# Changing a minibinder against a YbaK domain protein

The target was a YbaK/aminoacyl-tRNA synthetase-associated domain-containing protein from the Microgenomates group.

Target sequence: MSVYEKIIQLLQDNKIEYQSLEHEPTPTCEDSARVRGTSMDMGAKALICFADKKPILIVLPCSTKLDVKSFKNLFGVKDLRFATSDEVTSLTGLQIGAIPPLGNLFGMPTYIEKSLGTNESVAFNAGDRCKSIIMRYSDYERVCGGIIGQYGQAKAN

Starting binder: QGNTFELRATNPAALEILAAIFPRHRRLFRRLARRYEEEGQGFLITFRREDGRPRLVSVDPLPPQ

Here is the predicted structure of the unmutated complex.
Amino acid sequence: MSVYEKIIQLLQDNKIEYQSLEHEPTPTCEDSARVRGTSMDMGAKALICFADKKPILIVLPCSTKLDVKSFKNLFGVKDLRFATSDEVTSLTGLQIGAIPPLGNLFGMPTYIEKSLGTNESVAFNAGDRCKSIIMRYSDYERVCGGIIGQYGQAKAN
Amino acid sequence: QGNTFELRATNPAALEILAAIFPRHRRLFRRLARRYEEEGQGFLITFRREDGRPRLVSVDPLPPQ
């Protein structure tokens, strides 16, 4: 089963309503927002990081960036780095930009930036740069099982 | 804001993750995950920053959704 099919199965098993979209490849958050007709704030980006050599998934609104110092201080992490493209593929079988914000699909803990929850809906690439899902944020939060906290910060202008 | 910060765990799976992240509190978080009675019942976990180190202050039930 593809990652996309696993996501659909998860949502159907939980009787969750969702909108699925097929579109041109969207390598950036800006491209995704444009093709979906959604805001940057409701778009979820998934960042695979290594926290003291352990892989984790950090989920942020597309409008924010990771606050690395705050994350390290919050969890007592000495080394936090982004995964390379090869590491992303090794962990997920996917390319960067296709990673869904569901670390449970890959055996990774998920950390969700709390400001994503200020939107009623969330939108993300669902295991494929050509496939998006839009769903209620509360349903996403429930099936993800992630740790919600303040991990993001505003992007510099 | 101050010296405190909050994490939310809204299901048993999140509590198991917290048990792994904070091994000093592993038994507490695993107990909460196992004794979870109501679907959707979550917890607010409050920490205080002390000399760059997080210290657990409280674990409180979140209101029902």
């Amino acid at each position: 089963m593809s990652v996309y099919e696993k996501i659909i199965q998860l949502l159907q098993d939980n009787k969750i309503e969702y909108q699925s979209l097929e579109h041109e490849p969207t390598p950036t958050c800006e491209d995704s927002a444009r093709v979906r007709g959604t805001s940057m704030d409701m778009g979820a980006k998934a960042l695979i990081c290594f926290a003291d050599k352990k892989p984790i998934l950090i989920v942020l609104p597309c409008s924010t960036k990771l606050d690395v110092k705050s994350f390290k201080n919050l969890f007592g992490v000495k080394d936090l780095r982004f995964a390379t493209s090869d590491e992303v593929t090794s962990l997920t079988g996917l390319q960067i930009g296709a990673i869904p914000p569901l670390g449970n699909l890959f055996g990774m803990p998920t950390y969700i930036e709390k400001s994503l929850g200020t939107n009623e809906s969330v939108a993300f690439n669902a295991g494929d740069r050509c496939k998006s899902i839009i769903m209620r944020y509360s349903d996403y939060e429930r099936v993800c099982g992630g740790i919600i906290g303040q991990y993001g910060q505003a992007k510099a202008n | 804001q101050g010296n405190t910060f909050e994490l939310r765990a809204t299901n048993p799976a999140a509590l198991e993750i917290l048990a792994a992240i904070f091994p000093r509190h592993r038994r507490l978080f695993r107990r909460l995950a196992r004794r979870y009675e109501e679907e959707g019942q979550g917890f607010l976990i409050t920490f205080r920053r002390e000399d760059g180190r997080p210290r657990l202050v409280s674990v409180d039930p979140l209101p029902p959704q």

Every structure and binding outcome here came from a computer prediction, and none was measured.

## The first helix and first strand

The first mutant changed binder Ala13 to Arg, Ile17 to Thr and Phe43 to Tyr; binding rose, per the model. Ala13 had only grazed target Gly145, whereas the longer arginine reached Asn104 and hydrogen-bonded to the backbone of Val143 and Cys144. Thr17 still rested on target Pro109 and Ile147, and position 43 made no lasting contact. This became the current lead, though no single change could be credited.

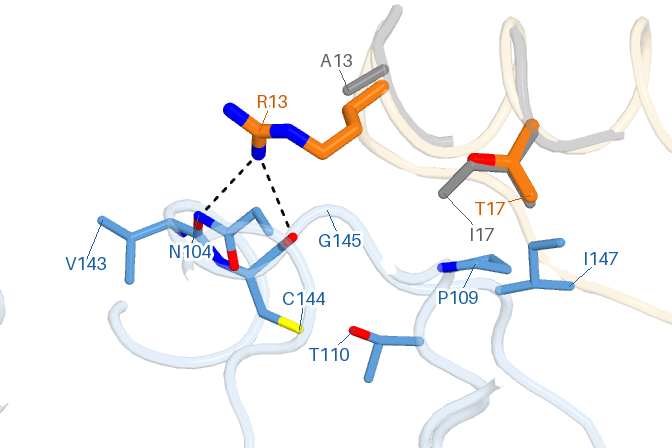
Ile17 to Thr and Ala13 to Arg near target Asn104, Pro109 and Ile147, with old side chains gray, new ones orange and target residues blue. The close-ups each come from a single predicted structure, whose polar contacts are dashed; the description keeps to bonds found in a majority of the models.

With binder Phe5 to Leu, Leu7 to Phe and Pro54 to His, the predicted complex weakened sharply. Phe5 had leaned on target Leu74, Pro54 had brushed it, and Leu7 had sat against Phe75, Ile147 and Tyr151. The mutant could not be placed reliably, so crowding by Phe7 was only a guess.

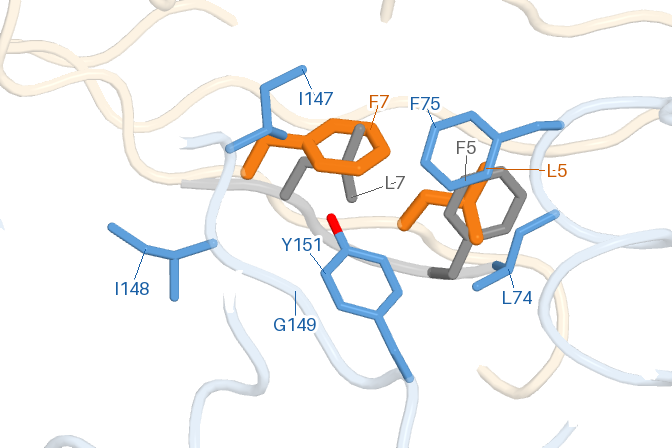
Leu7 to Phe and Phe5 to Leu near target Leu74, Phe75 and Ile147.

Changing binder Leu7 to Ala, Arg8 to Met and Phe22 to Tyr appeared to impair predicted binding severely. No dependable arrangement emerged. Alanine offered less hydrophobic surface, methionine could not reproduce Arg8's salt bridge to target Glu141, and tyrosine added a hydroxyl to a ring touching Phe75. Any might have contributed.

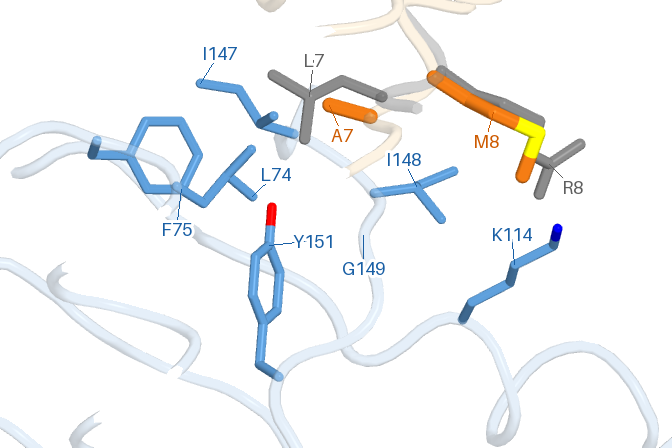
Arg8 to Met and Leu7 to Ala near target Phe75, Lys114 and Ile148.

Given Leu7 to Trp, Asn11 to Asp and Ala14 to Val, the binder was expected to bind far worse. Its position became uncertain. Asn11 had hydrogen-bonded to target Arg142's backbone, and Ala14 had bonded to Gly145 backbone to backbone while touching Ile147. Added bulk or charge may have fitted poorly in these close quarters.

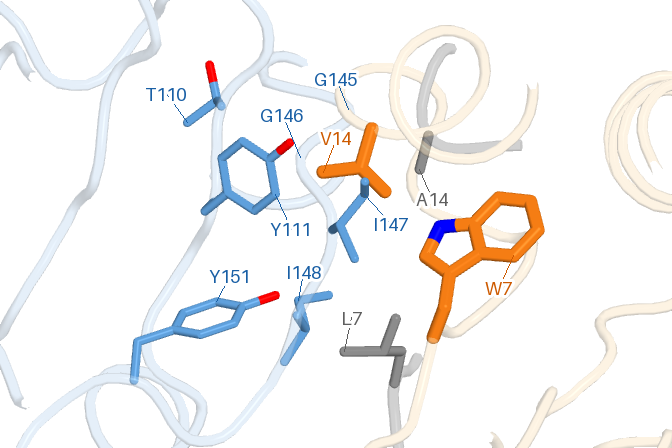
Leu7 to Trp and Ala14 to Val, laid onto the earlier pose, near target Gly145, Ile147 and Tyr151.

Binder Pro12 to Arg came next; modelled binding rose, and this became the current lead. Neither residue touched the target consistently, although contact with target Gly145 passed from binder Asn11 to Ala14. The start of the helix may have resettled, but the contacts did not explain the gain.

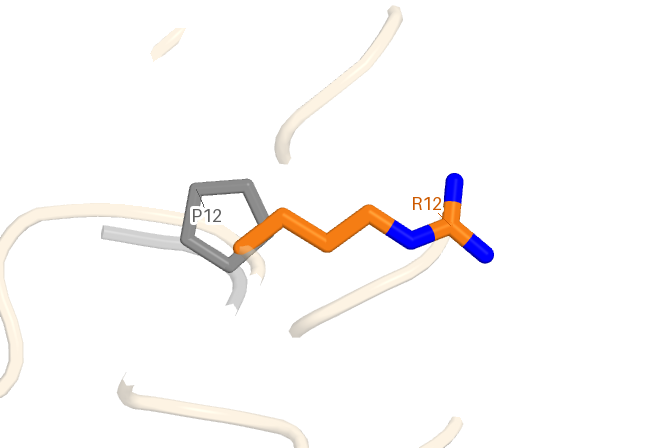
Pro12 to Arg, with no target residue close enough to draw.

Owing to binder Leu7 to Val, Thr10 to Ser and Arg13 to Tyr, the computed complex weakened greatly. The shorter Val7 kept target Ile147 but lost Phe75 and Tyr151. Ser10 preserved a hydrogen bond to Glu141, while Tyr13 stayed against Asn104 and Gly145 without arginine's bond to Val143's backbone. Lost hydrophobic packing was a plausible cause, though not isolated.

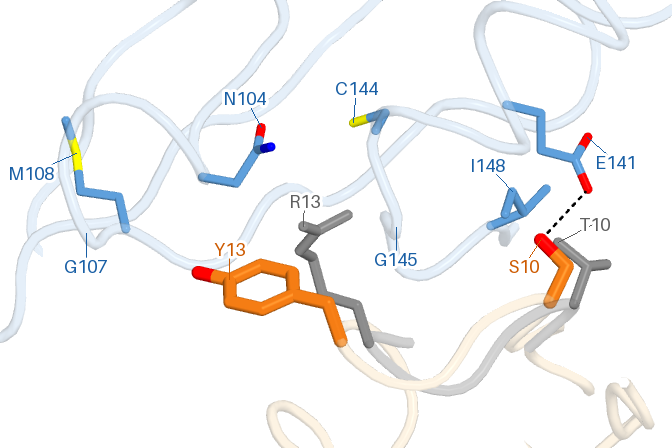
Arg13 to Tyr and Thr10 to Ser near target Asn104, Glu141 and Gly145.

## Around target Leu74

Binder Phe5 to Val appeared to impair predicted binding badly. Valine still touched target Leu74, and binder Pro54 now packed there too. I inferred that a small branched side chain could not replace the ring's broad surface, even with the same partner.

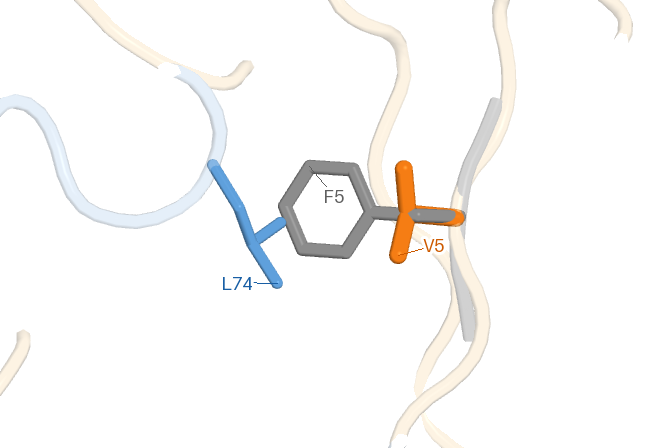
Phe5 to Val beside target Leu74.

With Pro54 changed to Ala, the binder was predicted to bind worse. Both residues, on its third strand, merely skimmed target Leu74, so the contacts gave no explanation. Proline's rigidity may have mattered.

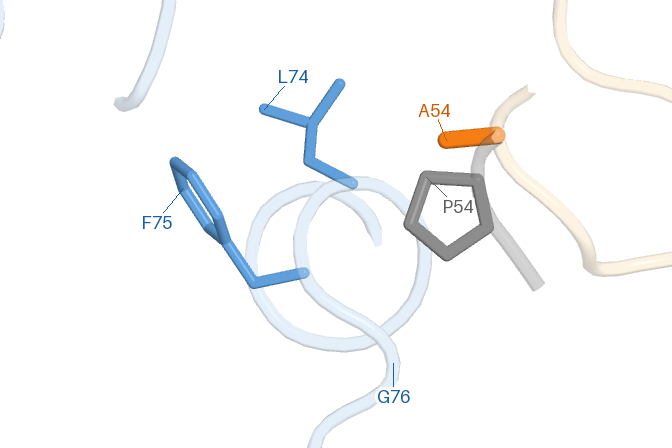
Pro54 to Ala near target Leu74, Phe75 and Gly76.

## Along target Glu141 to Ile148

Binder Arg13 to Thr was tried; binding held about steady, per the model. Threonine kept target Gly145 but gave up Asn104 and the Val143 hydrogen bond, while binder Thr10 gained packing against Glu141. Arginine's reach seemed dispensable, but the current lead retained it.

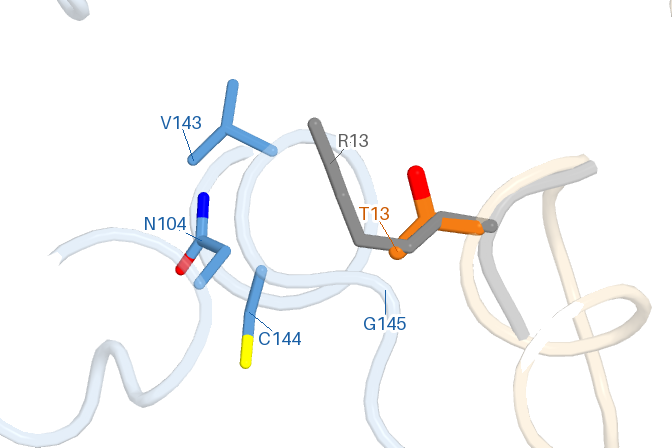
Arg13 to Thr near target Asn104, Val143 and Gly145.

Owing to binder Arg8 to Phe, the modelled complex weakened markedly. Phe8 kept the packing and backbone hydrogen bond with target Ile148 and added contact with Lys114, while binder Ala14 lost Gly145. Losing the positive charge near target Glu141 may have hurt, although that salt bridge was not consistently present in the current lead.

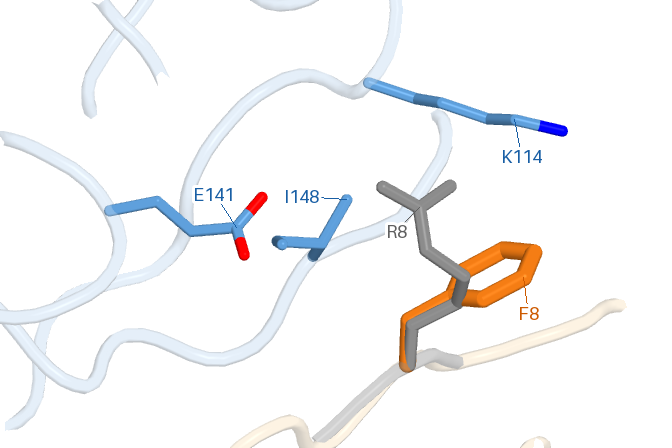
Arg8 to Phe among target Lys114, Glu141 and Ile148.

Binder Arg8 to Leu appeared to impair predicted binding heavily. Arginine had lain against target Ile148, and leucine might suit such a neighbor, yet no trustworthy complex formed. Hydrophobicity alone seemed insufficient.

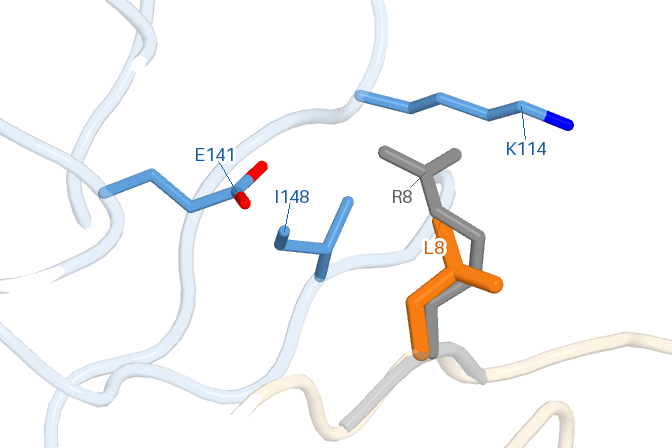
Arg8 to Leu near target Lys114, Glu141 and Ile148.

Given Arg8 to Asn, the binder was expected to bind much worse. Asparagine kept both the packing and the backbone bond with target Ile148, so those contacts did not account for the drop. Aromatic, aliphatic and polar substitutes had all fallen short, suggesting that arginine's length and charge mattered.

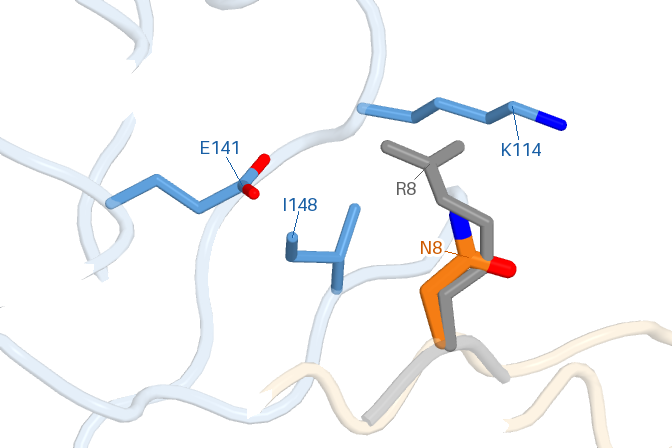
Arg8 to Asn near target Lys114, Glu141 and Ile148.

## The hydrophobic patch and neighboring loop

Another mutant combined binder Leu7 to Phe, Thr10 to Tyr and Ile21 to Leu; modelled binding dropped steeply. Thr10 had hydrogen-bonded to target Glu141, and Ile21 had nestled against Phe75 and Tyr111. Two new rings might have crowded the interface, but without a credible arrangement the cause stayed open.

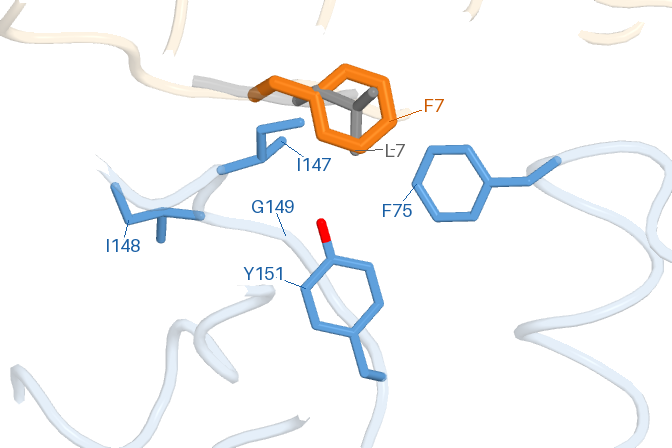
Leu7 to Phe near target Phe75, Ile147 and Tyr151.

Owing to binder Ala9 to Pro, the predicted complex strengthened greatly, making this the current lead. Ala9 had made no lasting contact, and proline only grazed target Gly146 and Ile147. However, binder Thr10 traded its Glu141 hydrogen bond for packing there and gained two hydrogen bonds to Gly146's backbone. Binder Leu7 lost Tyr151, and Asn11 lost its Arg142 bond. Proline restricts backbone rotation, so it probably held the strand's end in a shape suited to the target's loop.

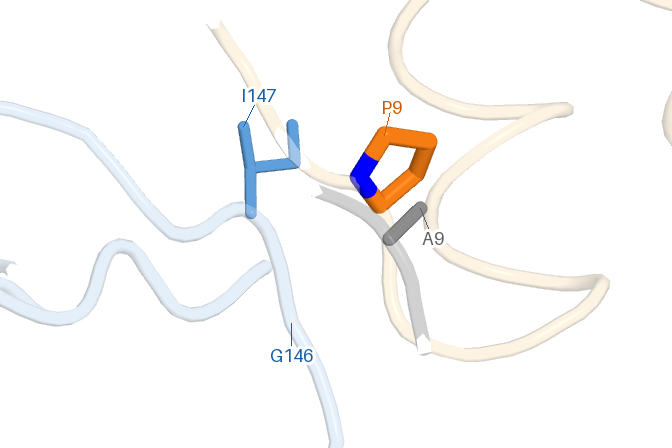
Ala9 to Pro beside target Gly146 and Ile147.

Binder Ile21 to Met appeared to have little effect on predicted binding. Methionine kept target Phe75 but lost Tyr111, suggesting some latitude for hydrophobic shape on this part of the helix. The current lead kept isoleucine.

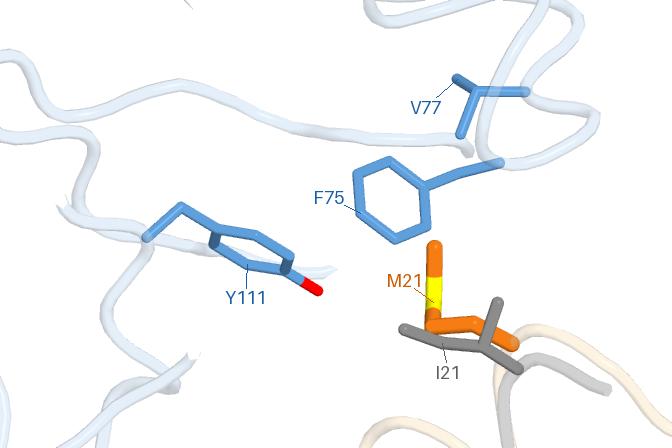
Ile21 to Met near target Phe75, Val77 and Tyr111.

Given Leu7 to Pro, Ala14 to Val and Leu18 to Ile, the binder was expected to bind far worse. No reliable placement was found. Leu7 had covered target Phe75 and Ile147, Ala14 had touched Gly146, and Leu18 had met Ile147. Proline can disrupt a strand's interior, and beta-branched residues are less comfortable in helices, so several causes were possible.

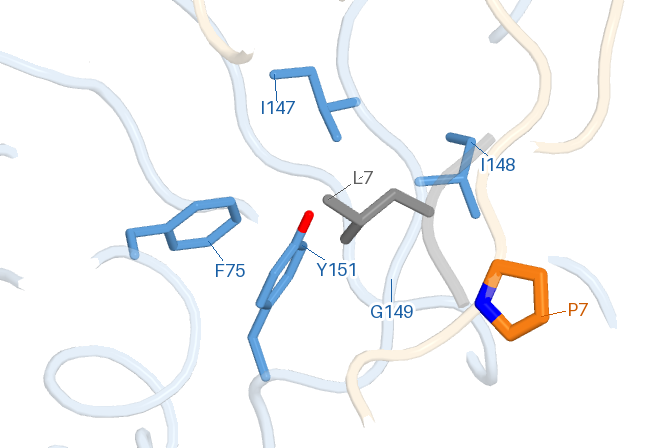
Leu7 to Pro, laid onto the earlier pose, near target Phe75, Ile147 and Tyr151.

Binder Thr10 to Asn, Asn11 to Thr and Arg49 to Thr were tried together; binding fell sharply, per the model. Asn10 kept the target Gly146 bonds and Ile148 contact, trading packing on Glu141 for a bond to its backbone. Thr11 gained a bond to Gly145's backbone. Position 49 lost a faint touch with Asn73, and binder Ala14 left Gly146. Despite the extra hydrogen bonds, the loop may have fitted less well; the contacts did not settle it.

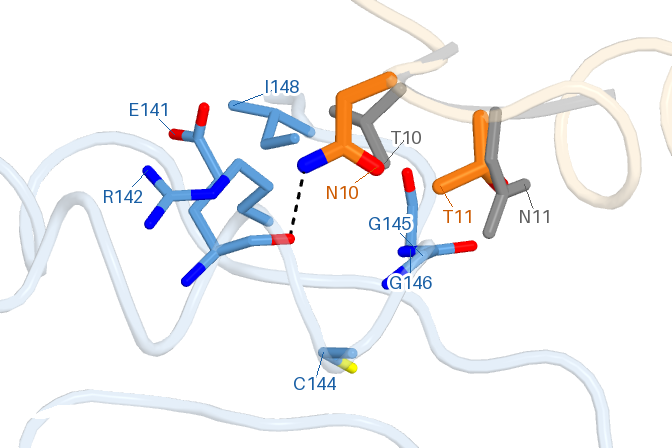
Thr10 to Asn and Asn11 to Thr near target Glu141, Gly145 and Gly146.

## What this target wants

The best design carried Ala9 to Pro, Pro12 to Arg, Ala13 to Arg, Ile17 to Thr and Phe43 to Tyr, and was predicted to bind far better than the start.

Final binder: QGNTFELRPTNRRALETLAAIFPRHRRLFRRLARRYEEEGQGYLITFRREDGRPRLVSVDPLPPQ

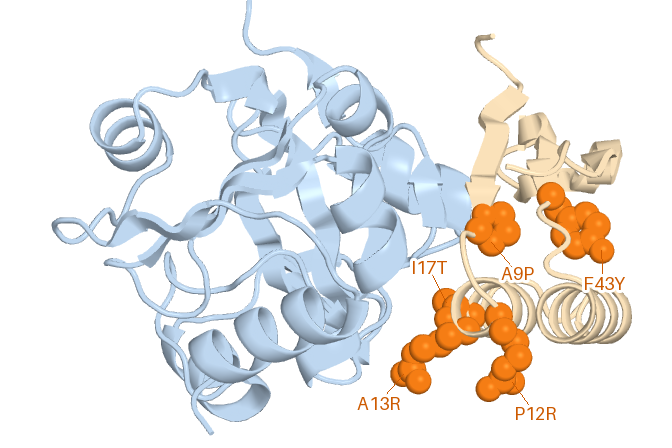
The final complex, with the target pale blue, the binder pale orange and changed side chains as orange spheres.

The predictions favored hydrophobic cover for target Leu74, Phe75 and Ile147, supplied by binder Phe5, Leu7, Leu18, Ile21 and Phe22. They also favored Arg8, which paired with target Ile148's backbone and formed a salt bridge with Glu141 in the final complex. Pro9 followed by Thr10 suited target Gly146's backbone, with small Ala14 packed alongside. Arginine beat proline at binder position 12, while 13 tolerated threonine and 21 methionine.

The predictions argued against shrinking Phe5, replacing Arg8 with a neutral residue or swapping Pro54 for alanine. Every mutant altering Leu7 also fared far worse, although each carried other changes, so keeping leucine there was the cautious choice.